A glutamine on one of the target's helices sits in the middle of this binding site, flanked by hydrophobic side chains and close to an N-terminal strand. The target is a CdiI immunity protein domain-containing protein from Alphaproteobacteria, possibly a single domain of it, and the binder is a 119-residue nanobody.

Target sequence: MKLYRDEHNDPRAEAEGDLAILAAYLESDVQEDKEAAIELLQFLERKHGERIGNAYSITFDDKYVSIEPLHDAEGVQKIGRNIFFQAVEAWIVFISD

Starting nanobody: QVQLVESGGGLVQAGGSLRLSCAASGITFSSFQMGWYRQAPGKERELVAGIPPEVPIEYYADSVKGRFTISRDNAKNTVYLQMNSLKPEDTAVYYCAADRIRIVGLRYWGQGTQVTVSS

Backbone model:
Amino acid sequence: MKLYRDEHNDPRAEAEGDLAILAAYLESDVQEDKEAAIELLQFLERKHGERIGNAYSITFDDKYVSIEPLHDAEGVQKIGRNIFFQAVEAWIVFISD
Amino acid sequence: QVQLVESGGGLVQAGGSLRLSCAASGITFSSFQMGWYRQAPGKERELVAGIPPEVPIEYYADSVKGRFTISRDNAKNTVYLQMNSLKPEDTAVYYCAADRIRIVGLRYWGQGTQVTVSS
Repeated sequence: MKLYRDEHNDPRAEAEGDLAILAAYLESDVQEDKEAAIELLQFLERKHGERIGNAYSITFDDKYVSIEPLHDAEGVQKIGRNIFFQAVEAWIVFISD
Repeated sequence: QVQLVESGGGLVQAGGSLRLSCAASGITFSSFQMGWYRQAPGKERELVAGIPPEVPIEYYADSVKGRFTISRDNAKNTVYLQMNSLKPEDTAVYYCAADRIRIVGLRYWGQGTQVTVSS
């Protein structure tokens, strides 16, 4: 996954495979919202919570983070907790520059 | 007891290349997000690049994107910065940083290494 700013200075994420939905989530439903990103880490630690964003619903349990497209429930993907943690931490550092 | 030791700085002509290394000790390196920062005289310290411990994620300041590459070797407890197509504007002290927290800034800093790019 590569994090960058586009021509409009908006934060973006580029990824393939298993990280693609997480990249899409970060750029569509987190964006520059550092407090939302911190809240996601709090839900992750508690192993419980739900957030409905612009394009996705995200839920937290004791094993996974589930990211579901609002328009397509069959598109839900489960992300490992450690992968999600590291990606959101990287995003927070990146958008805070 | 935590130590981050940068090396590989120096004087280089514009268009040249340098590779910085940061050797870490006193931490569980594979649990830390590593980063490079720089500070030019009279300016604030700024992010250059970052890399999480295990996931394939990298990020860069816009000013260095496409020219600099961050990497890490967890077996050697070392993070690297490959700097290509160097410009006089890249002249700064480069600092290695190690981050280990999701909410509050626990961060360790290296002593820095000078990079000077001449015209």

Numbering is sequential along each chain, without an antibody scheme. Every structure here, and every gain or loss, is a computational estimate rather than a measurement.

At the start, the binder's CDR2 loop lies against that glutamine, target Gln86, and makes backbone hydrogen bonds with target Met1 and Leu3. In CDR3, binder Arg102 forms a salt bridge with target Glu45. All mutations are in the binder, and each variant is compared with the reference, the best design so far, beginning with the starting nanobody.

Problem: Pro53 in CDR2 rests against target Gln86. What does Pro53→Ser do?

Solution: It is predicted to be deleterious, and the variant is dropped. No reliable complex emerges, so the serine's contacts are unknown. A small polar residue may give up both the ring's packing and its restraint on the loop.

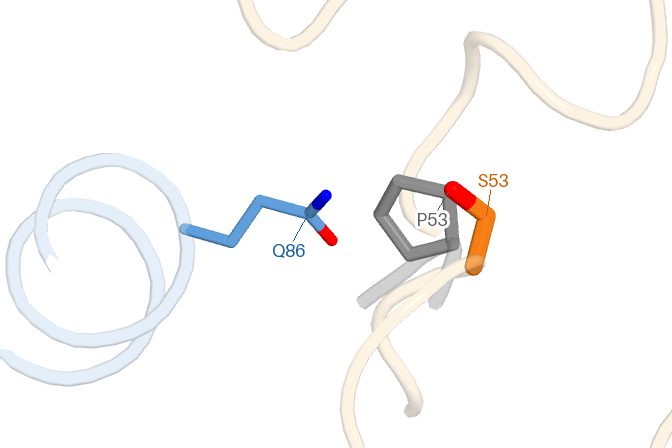
Pro53→Ser beside target Gln86, with the old side chain gray, the new one orange and target residues blue, as in all the close-ups. The close-ups each come from a single predicted structure, whose polar contacts are dashed; the text follows the consensus of the predictions, so the two can differ.

Problem: In CDR2, Glu54 hydrogen-bonds to target Asn82 and, through backbone, to Gln86, while Ile57 packs against target Met1, Leu3 and Ala87. How does Glu54→Leu/Ile57→Thr fare?

Solution: Computed binding goes down sharply, and the reference stays. The variant cannot be placed with confidence. Leucine has no side-chain hydrogen bond to offer, and threonine brings a hydroxyl to a nonpolar patch; either could be responsible.

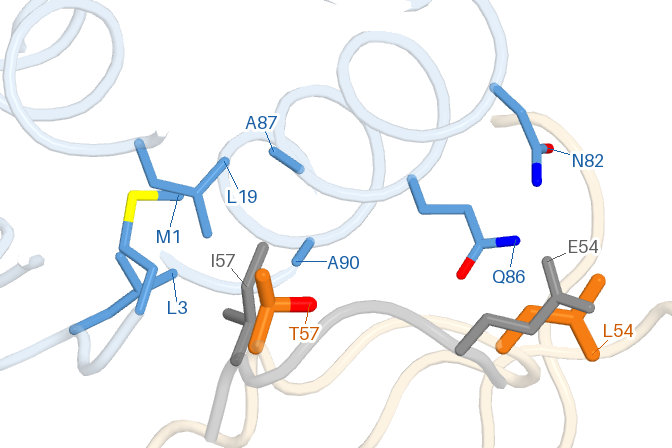
Glu54→Leu/Ile57→Thr with target Met1, Leu3, Asn82, Gln86 and Ala87.

Problem: Pro52 in CDR2 leans on target Gln86, and Ile57 covers target Met1, Leu3 and Ala87. What follows from Pro52→Trp/Ile57→Pro?

Solution: The pair comes out far behind in the prediction and is discarded. Its position on the target is uncertain. Tryptophan may be too large, and proline may distort the stretch that pairs with the target's strand.

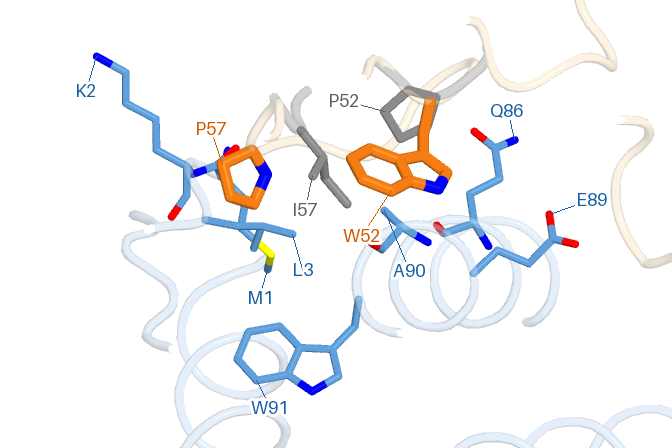
Pro52→Trp/Ile57→Pro laid onto the reference pose, near target Met1, Leu3, Gln86 and Ala90.

Problem: Pro53 contacts target Gln86, and Ile101 in CDR3 only grazes target Glu89. What is the effect of Pro53→Val/Ile101→Arg?

Solution: The calculation strongly disfavors it, so neither mutation is kept. No dependable pose is found. Arginine could in principle pair with the glutamate, but nothing shows that it does, and the missing proline may account for part of the loss.

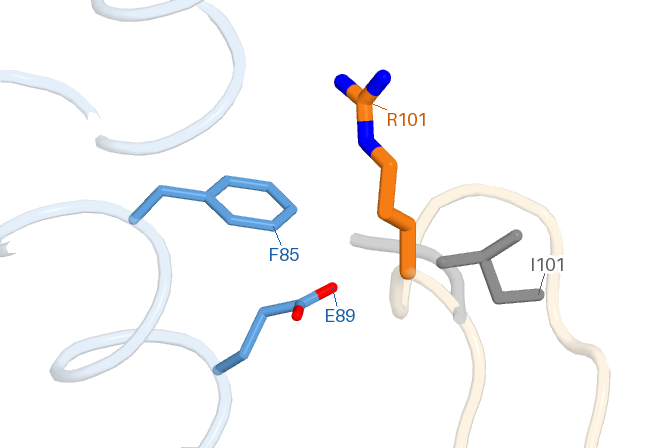
Ile101→Arg near target Phe85 and Glu89.

Problem: Gln33 in CDR1 brushes target Gln86, Glu89, Ala90 and Val93, and Glu54 bonds to target Asn82 and Gln86. Where does Gln33→Asp/Glu54→Asp land?

Solution: It is predicted to weaken binding greatly and is set aside. The model settles on no clear arrangement. Plausibly, Asp33 is repelled by target Glu89, or the shorter Asp54 cannot reach target Asn82.

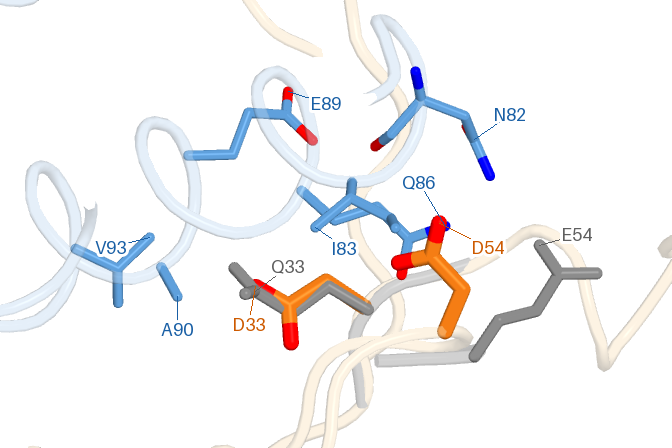
Gln33→Asp/Glu54→Asp laid onto the reference pose, with target Asn82, Gln86, Glu89 and Val93.

Problem: Pro53 touches target Gln86, while Tyr59, at the end of CDR2, spans target Leu3, Ala90, Val93 and Phe94. How does Pro53→Ala/Tyr59→Val compare?

Solution: This variant comes out behind in the prediction, leaving the reference unchanged. Its contacts cannot be read reliably. Valine probably covers less of the hydrophobic patch than an aromatic ring, though losing the proline could be enough.

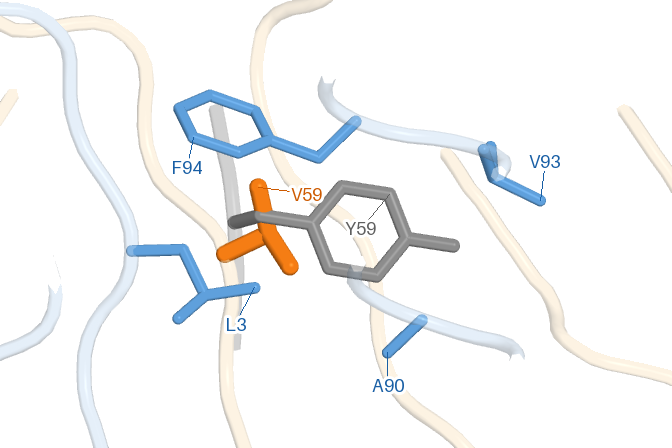
Tyr59→Val facing target Leu3, Ala90, Val93 and Phe94.

Problem: Pro52 sits against target Gln86, and Ile103 in CDR3 has no lasting contact with the target. What happens with Pro52→His/Ile103→Asn?

Solution: Computed binding falls a long way, and the pair is rejected. There is no trustworthy pose to inspect. Histidine, like tryptophan, may crowd position 52, but the asparagine's share is unknown.

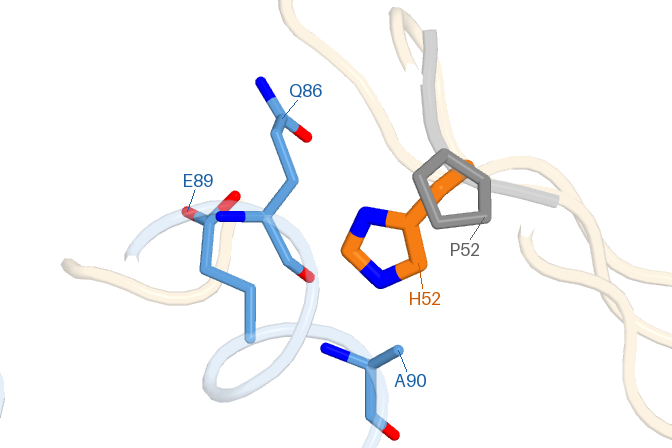
Pro52→His near target Gln86, Glu89 and Ala90.

Problem: Ile103 makes no consistent contact with the target. What does Ile103→Arg do on its own?

Solution: It is predicted to be beneficial, and the variant becomes the reference. Arg103 just reaches target Glu45, and binder Gln33 now packs against target Glu89. A positive charge probably suits this acidic neighborhood, although so light a contact explains the gain only in part.

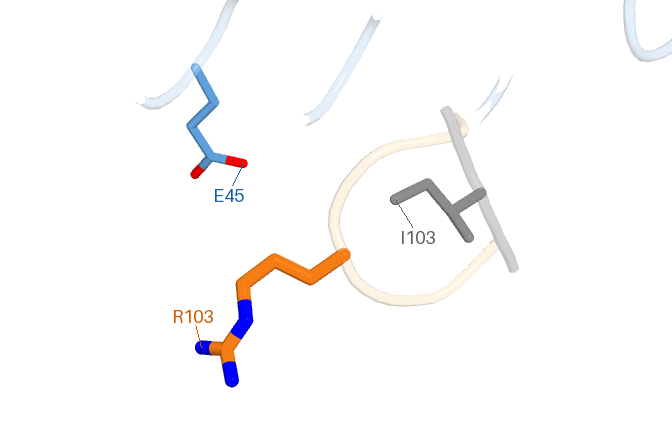
Ile103→Arg near target Glu45, with the old binder laid onto the new pose.

Problem: In the current reference, Ile101 packs against target Glu89 and Ile92 and makes a backbone hydrogen bond to Glu89. Arg102 lies on target Phe85. How does Ile101→Leu/Arg102→Ile fare?

Solution: The calculation favors it, and both mutations are carried forward. The new residues keep the same partners, while binder Gln33 loses its packing on target Val93. The contacts offer no clear explanation. Isoleucine may suit the phenylalanine ring better, or leucine may fit more comfortably.

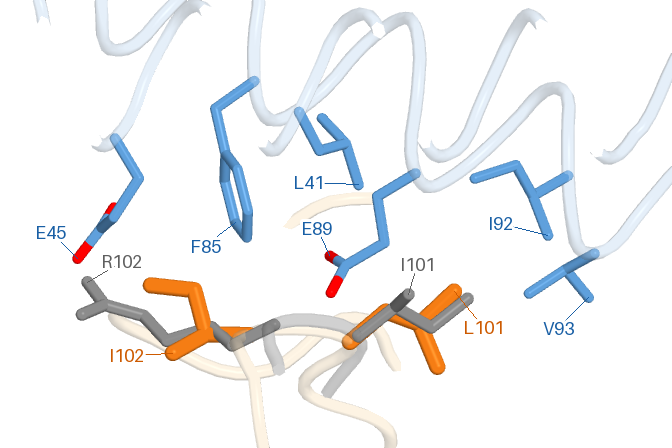
Ile101→Leu/Arg102→Ile with target Glu45, Phe85, Glu89 and Ile92.

Problem: Val55 in CDR2 packs against target Ile83 and Gln86, with a backbone hydrogen bond to the latter. Arg107 in CDR3 skims target Val93. What comes of Val55→Ser/Arg107→Tyr?

Solution: The pair is predicted to be strongly deleterious and is not adopted. No convincing complex forms in the model. Serine would remove nonpolar surface from beside target Ile83, a plausible cause, though the tyrosine may also matter.

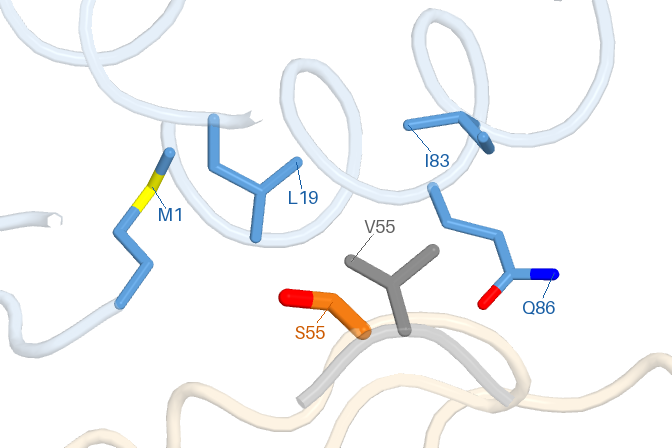
Val55→Ser laid onto the reference pose, among target Met1, Leu19, Ile83 and Gln86.

Problem: Pro53 and Val55 both contact target Gln86, and Val55 also meets target Ile83. What is the effect of Pro53→Lys/Val55→Arg?

Solution: Computed binding goes down steeply, so the reference holds. The binder's placement is unresolved. Long, charged side chains are probably hard to accommodate where compact nonpolar ones lie close against the helix.

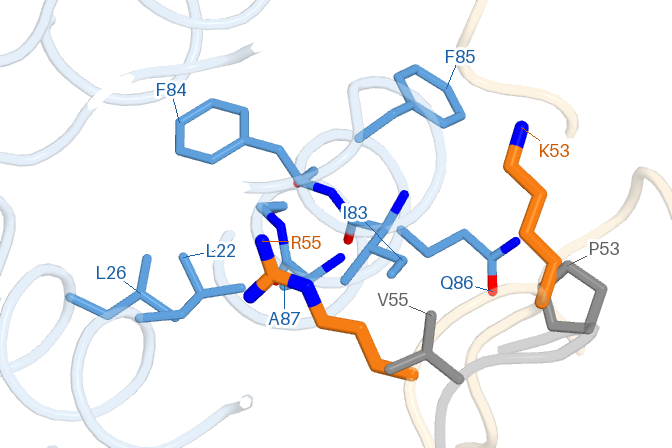
Pro53→Lys/Val55→Arg laid onto the reference pose, near target Ile83, Phe85, Gln86 and Ala87.

Problem: Tyr59 lies across target Leu3, Ala90, Val93 and Phe94. What does Tyr59→Arg do?

Solution: This single mutation is predicted to weaken binding severely and is discarded. It yields no credible pose. The patch likely needs a broad, uncharged surface, which would also fit the earlier result with valine.

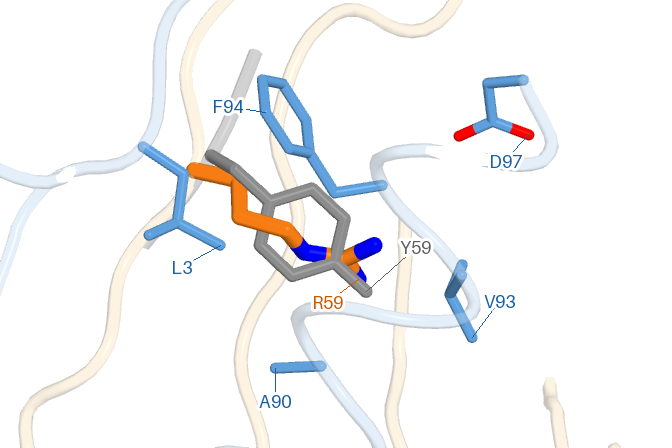
Tyr59→Arg with target Leu3, Ala90, Val93, Phe94 and Asp97.

Problem: In CDR3, Asp99 lightly touches target Glu89 and Val93, and Val104 has no stable target contact. Where does Asp99→Leu/Val104→Gly land?

Solution: It comes out ahead in the prediction and takes over as the reference. Leu99 touches the same residues just as lightly, Gly104 has no regular partner, and binder framework residue Leu47 gains packing on target Val93. Removing a negative charge near target Glu89 may help, as may a more flexible loop; the two cannot be separated.

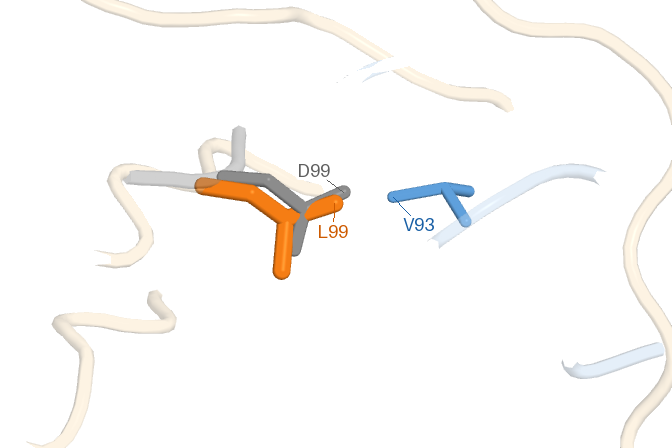
Asp99→Leu near target Val93.

Problem: Pro52 still packs against target Gln86. How does Pro52→Ala compare?

Solution: The mutation is predicted to strengthen binding and is kept in the reference. Ala52 has only slight contact with target Gln86, but other binder residues shift. Gln33 regains target Val93, Val55 reaches target Leu19, and Glu58 makes a backbone-to-backbone hydrogen bond with target Leu3. Meanwhile, Leu47 stops packing on target Val93, and Ile57 on target Leu3. A smaller residue may let CDR2 settle better, consistent with the poor predictions for variants carrying large rings here.

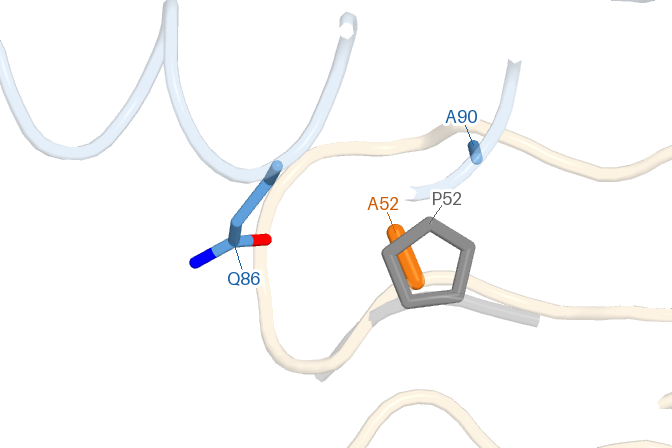
Pro52→Ala beside target Gln86 and Ala90.

Problem: Ala52 grazes target Gln86, and Glu54 now holds that residue through a backbone hydrogen bond. What follows from Ala52→Leu/Glu54→Tyr?

Solution: The variant is heavily disfavored by the calculation and is dropped. Its binding geometry is uncertain. Both mutations add bulk near target Gln86, so crowding by either is a reasonable guess.

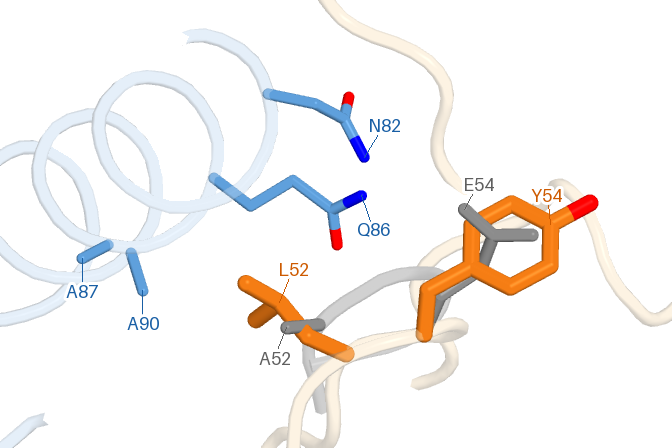
Ala52→Leu/Glu54→Tyr with target Asn82, Gln86, Ala87 and Ala90.

Problem: Ala52 is in light contact with target Gln86, and Ile57 rests on target Met1 and Ala87. What happens with Ala52→Leu/Ile57→Leu?

Solution: It falls far behind in the prediction, and the reference stands. Again there is no reliable pose. Leu52 is shared with the previous variant, which suggests limited room there, but even the modest change in branching at position 57 could contribute.

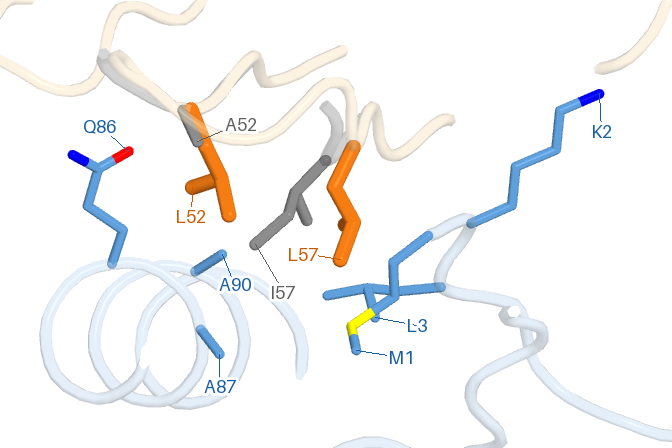
Ala52→Leu/Ile57→Leu laid onto the reference pose, near target Met1, Leu3, Gln86 and Ala87.

Problem: Pro53 packs against target Gln86, and Ile102 against target Phe85. How does Pro53→Tyr/Ile102→Arg fare?

Solution: Computed binding goes down, and neither mutation is retained. Both new residues keep the old partners, but binder Gln33 loses its packing on target Val93. Tyrosine may lack proline's hold on the loop, or the restored arginine may suit the phenylalanine less well; the contacts do not decide between them.

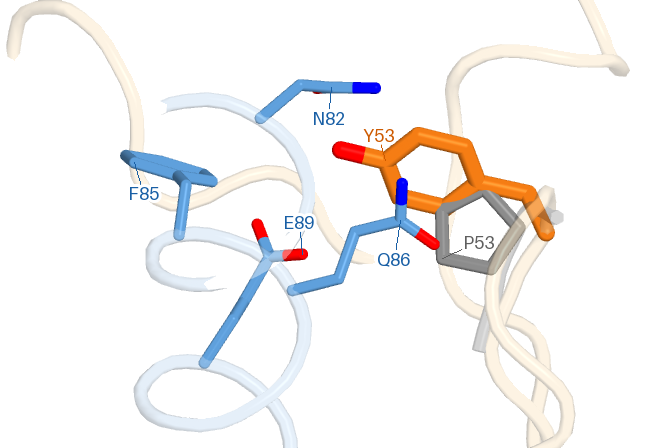
Pro53→Tyr near target Asn82, Phe85, Gln86 and Glu89.

The best design overall carries Pro52→Ala/Asp99→Leu/Ile101→Leu/Arg102→Ile/Ile103→Arg/Val104→Gly. It comes out far ahead of the starting nanobody in the prediction, with a confidently modelled interface.

Final nanobody: QVQLVESGGGLVQAGGSLRLSCAASGITFSSFQMGWYRQAPGKERELVAGIAPEVPIEYYADSVKGRFTISRDNAKNTVYLQMNSLKPEDTAVYYCAALRLIRGGLRYWGQGTQVTVSS

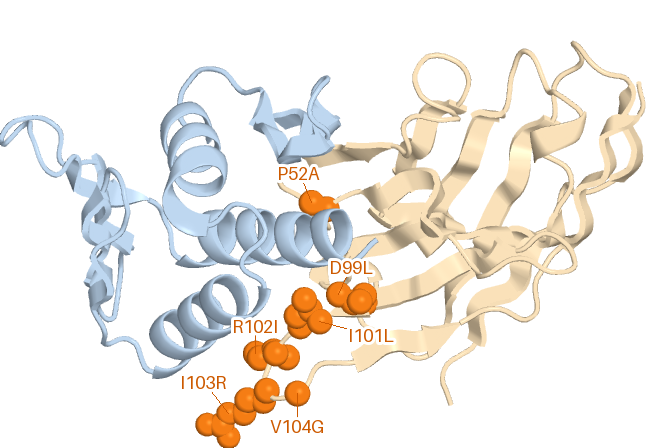
The whole final complex, with the target pale blue, the binder pale orange and side chains that differ from the start as orange spheres.

The predictions favor a binder whose CDR2 bridges the target's strand and helix. Binder Pro56 and Glu58 pair with the strand's backbone, Glu54 and Val55 bond to target Gln86, and nonpolar Val55 and Ile57 cover target Leu19, Ile83, Met1 and Ala87. Single mutations support a small residue at binder position 52, proline at 53 and tyrosine at 59, over target Leu3, Ala90, Val93 and Phe94.

Around this core, binder Gln33 hydrogen-bonds to the backbone of target Glu89, and Leu47 meets target Asp97. In CDR3, the favored design sets Leu99, Leu101 and Ile102 against target Phe85, Glu89, Ile92 and Val93, with Arg100 also on Phe85. Arginine is favored at binder position 103, near target Glu45.

The calculations argue against arginine at binder position 59 and serine at 53. Less certainly, because these mutations come in pairs, they discourage bulk at 52, polar or charged residues at 55, replacing Glu54 or Ile57, and acidic side chains facing target Glu89.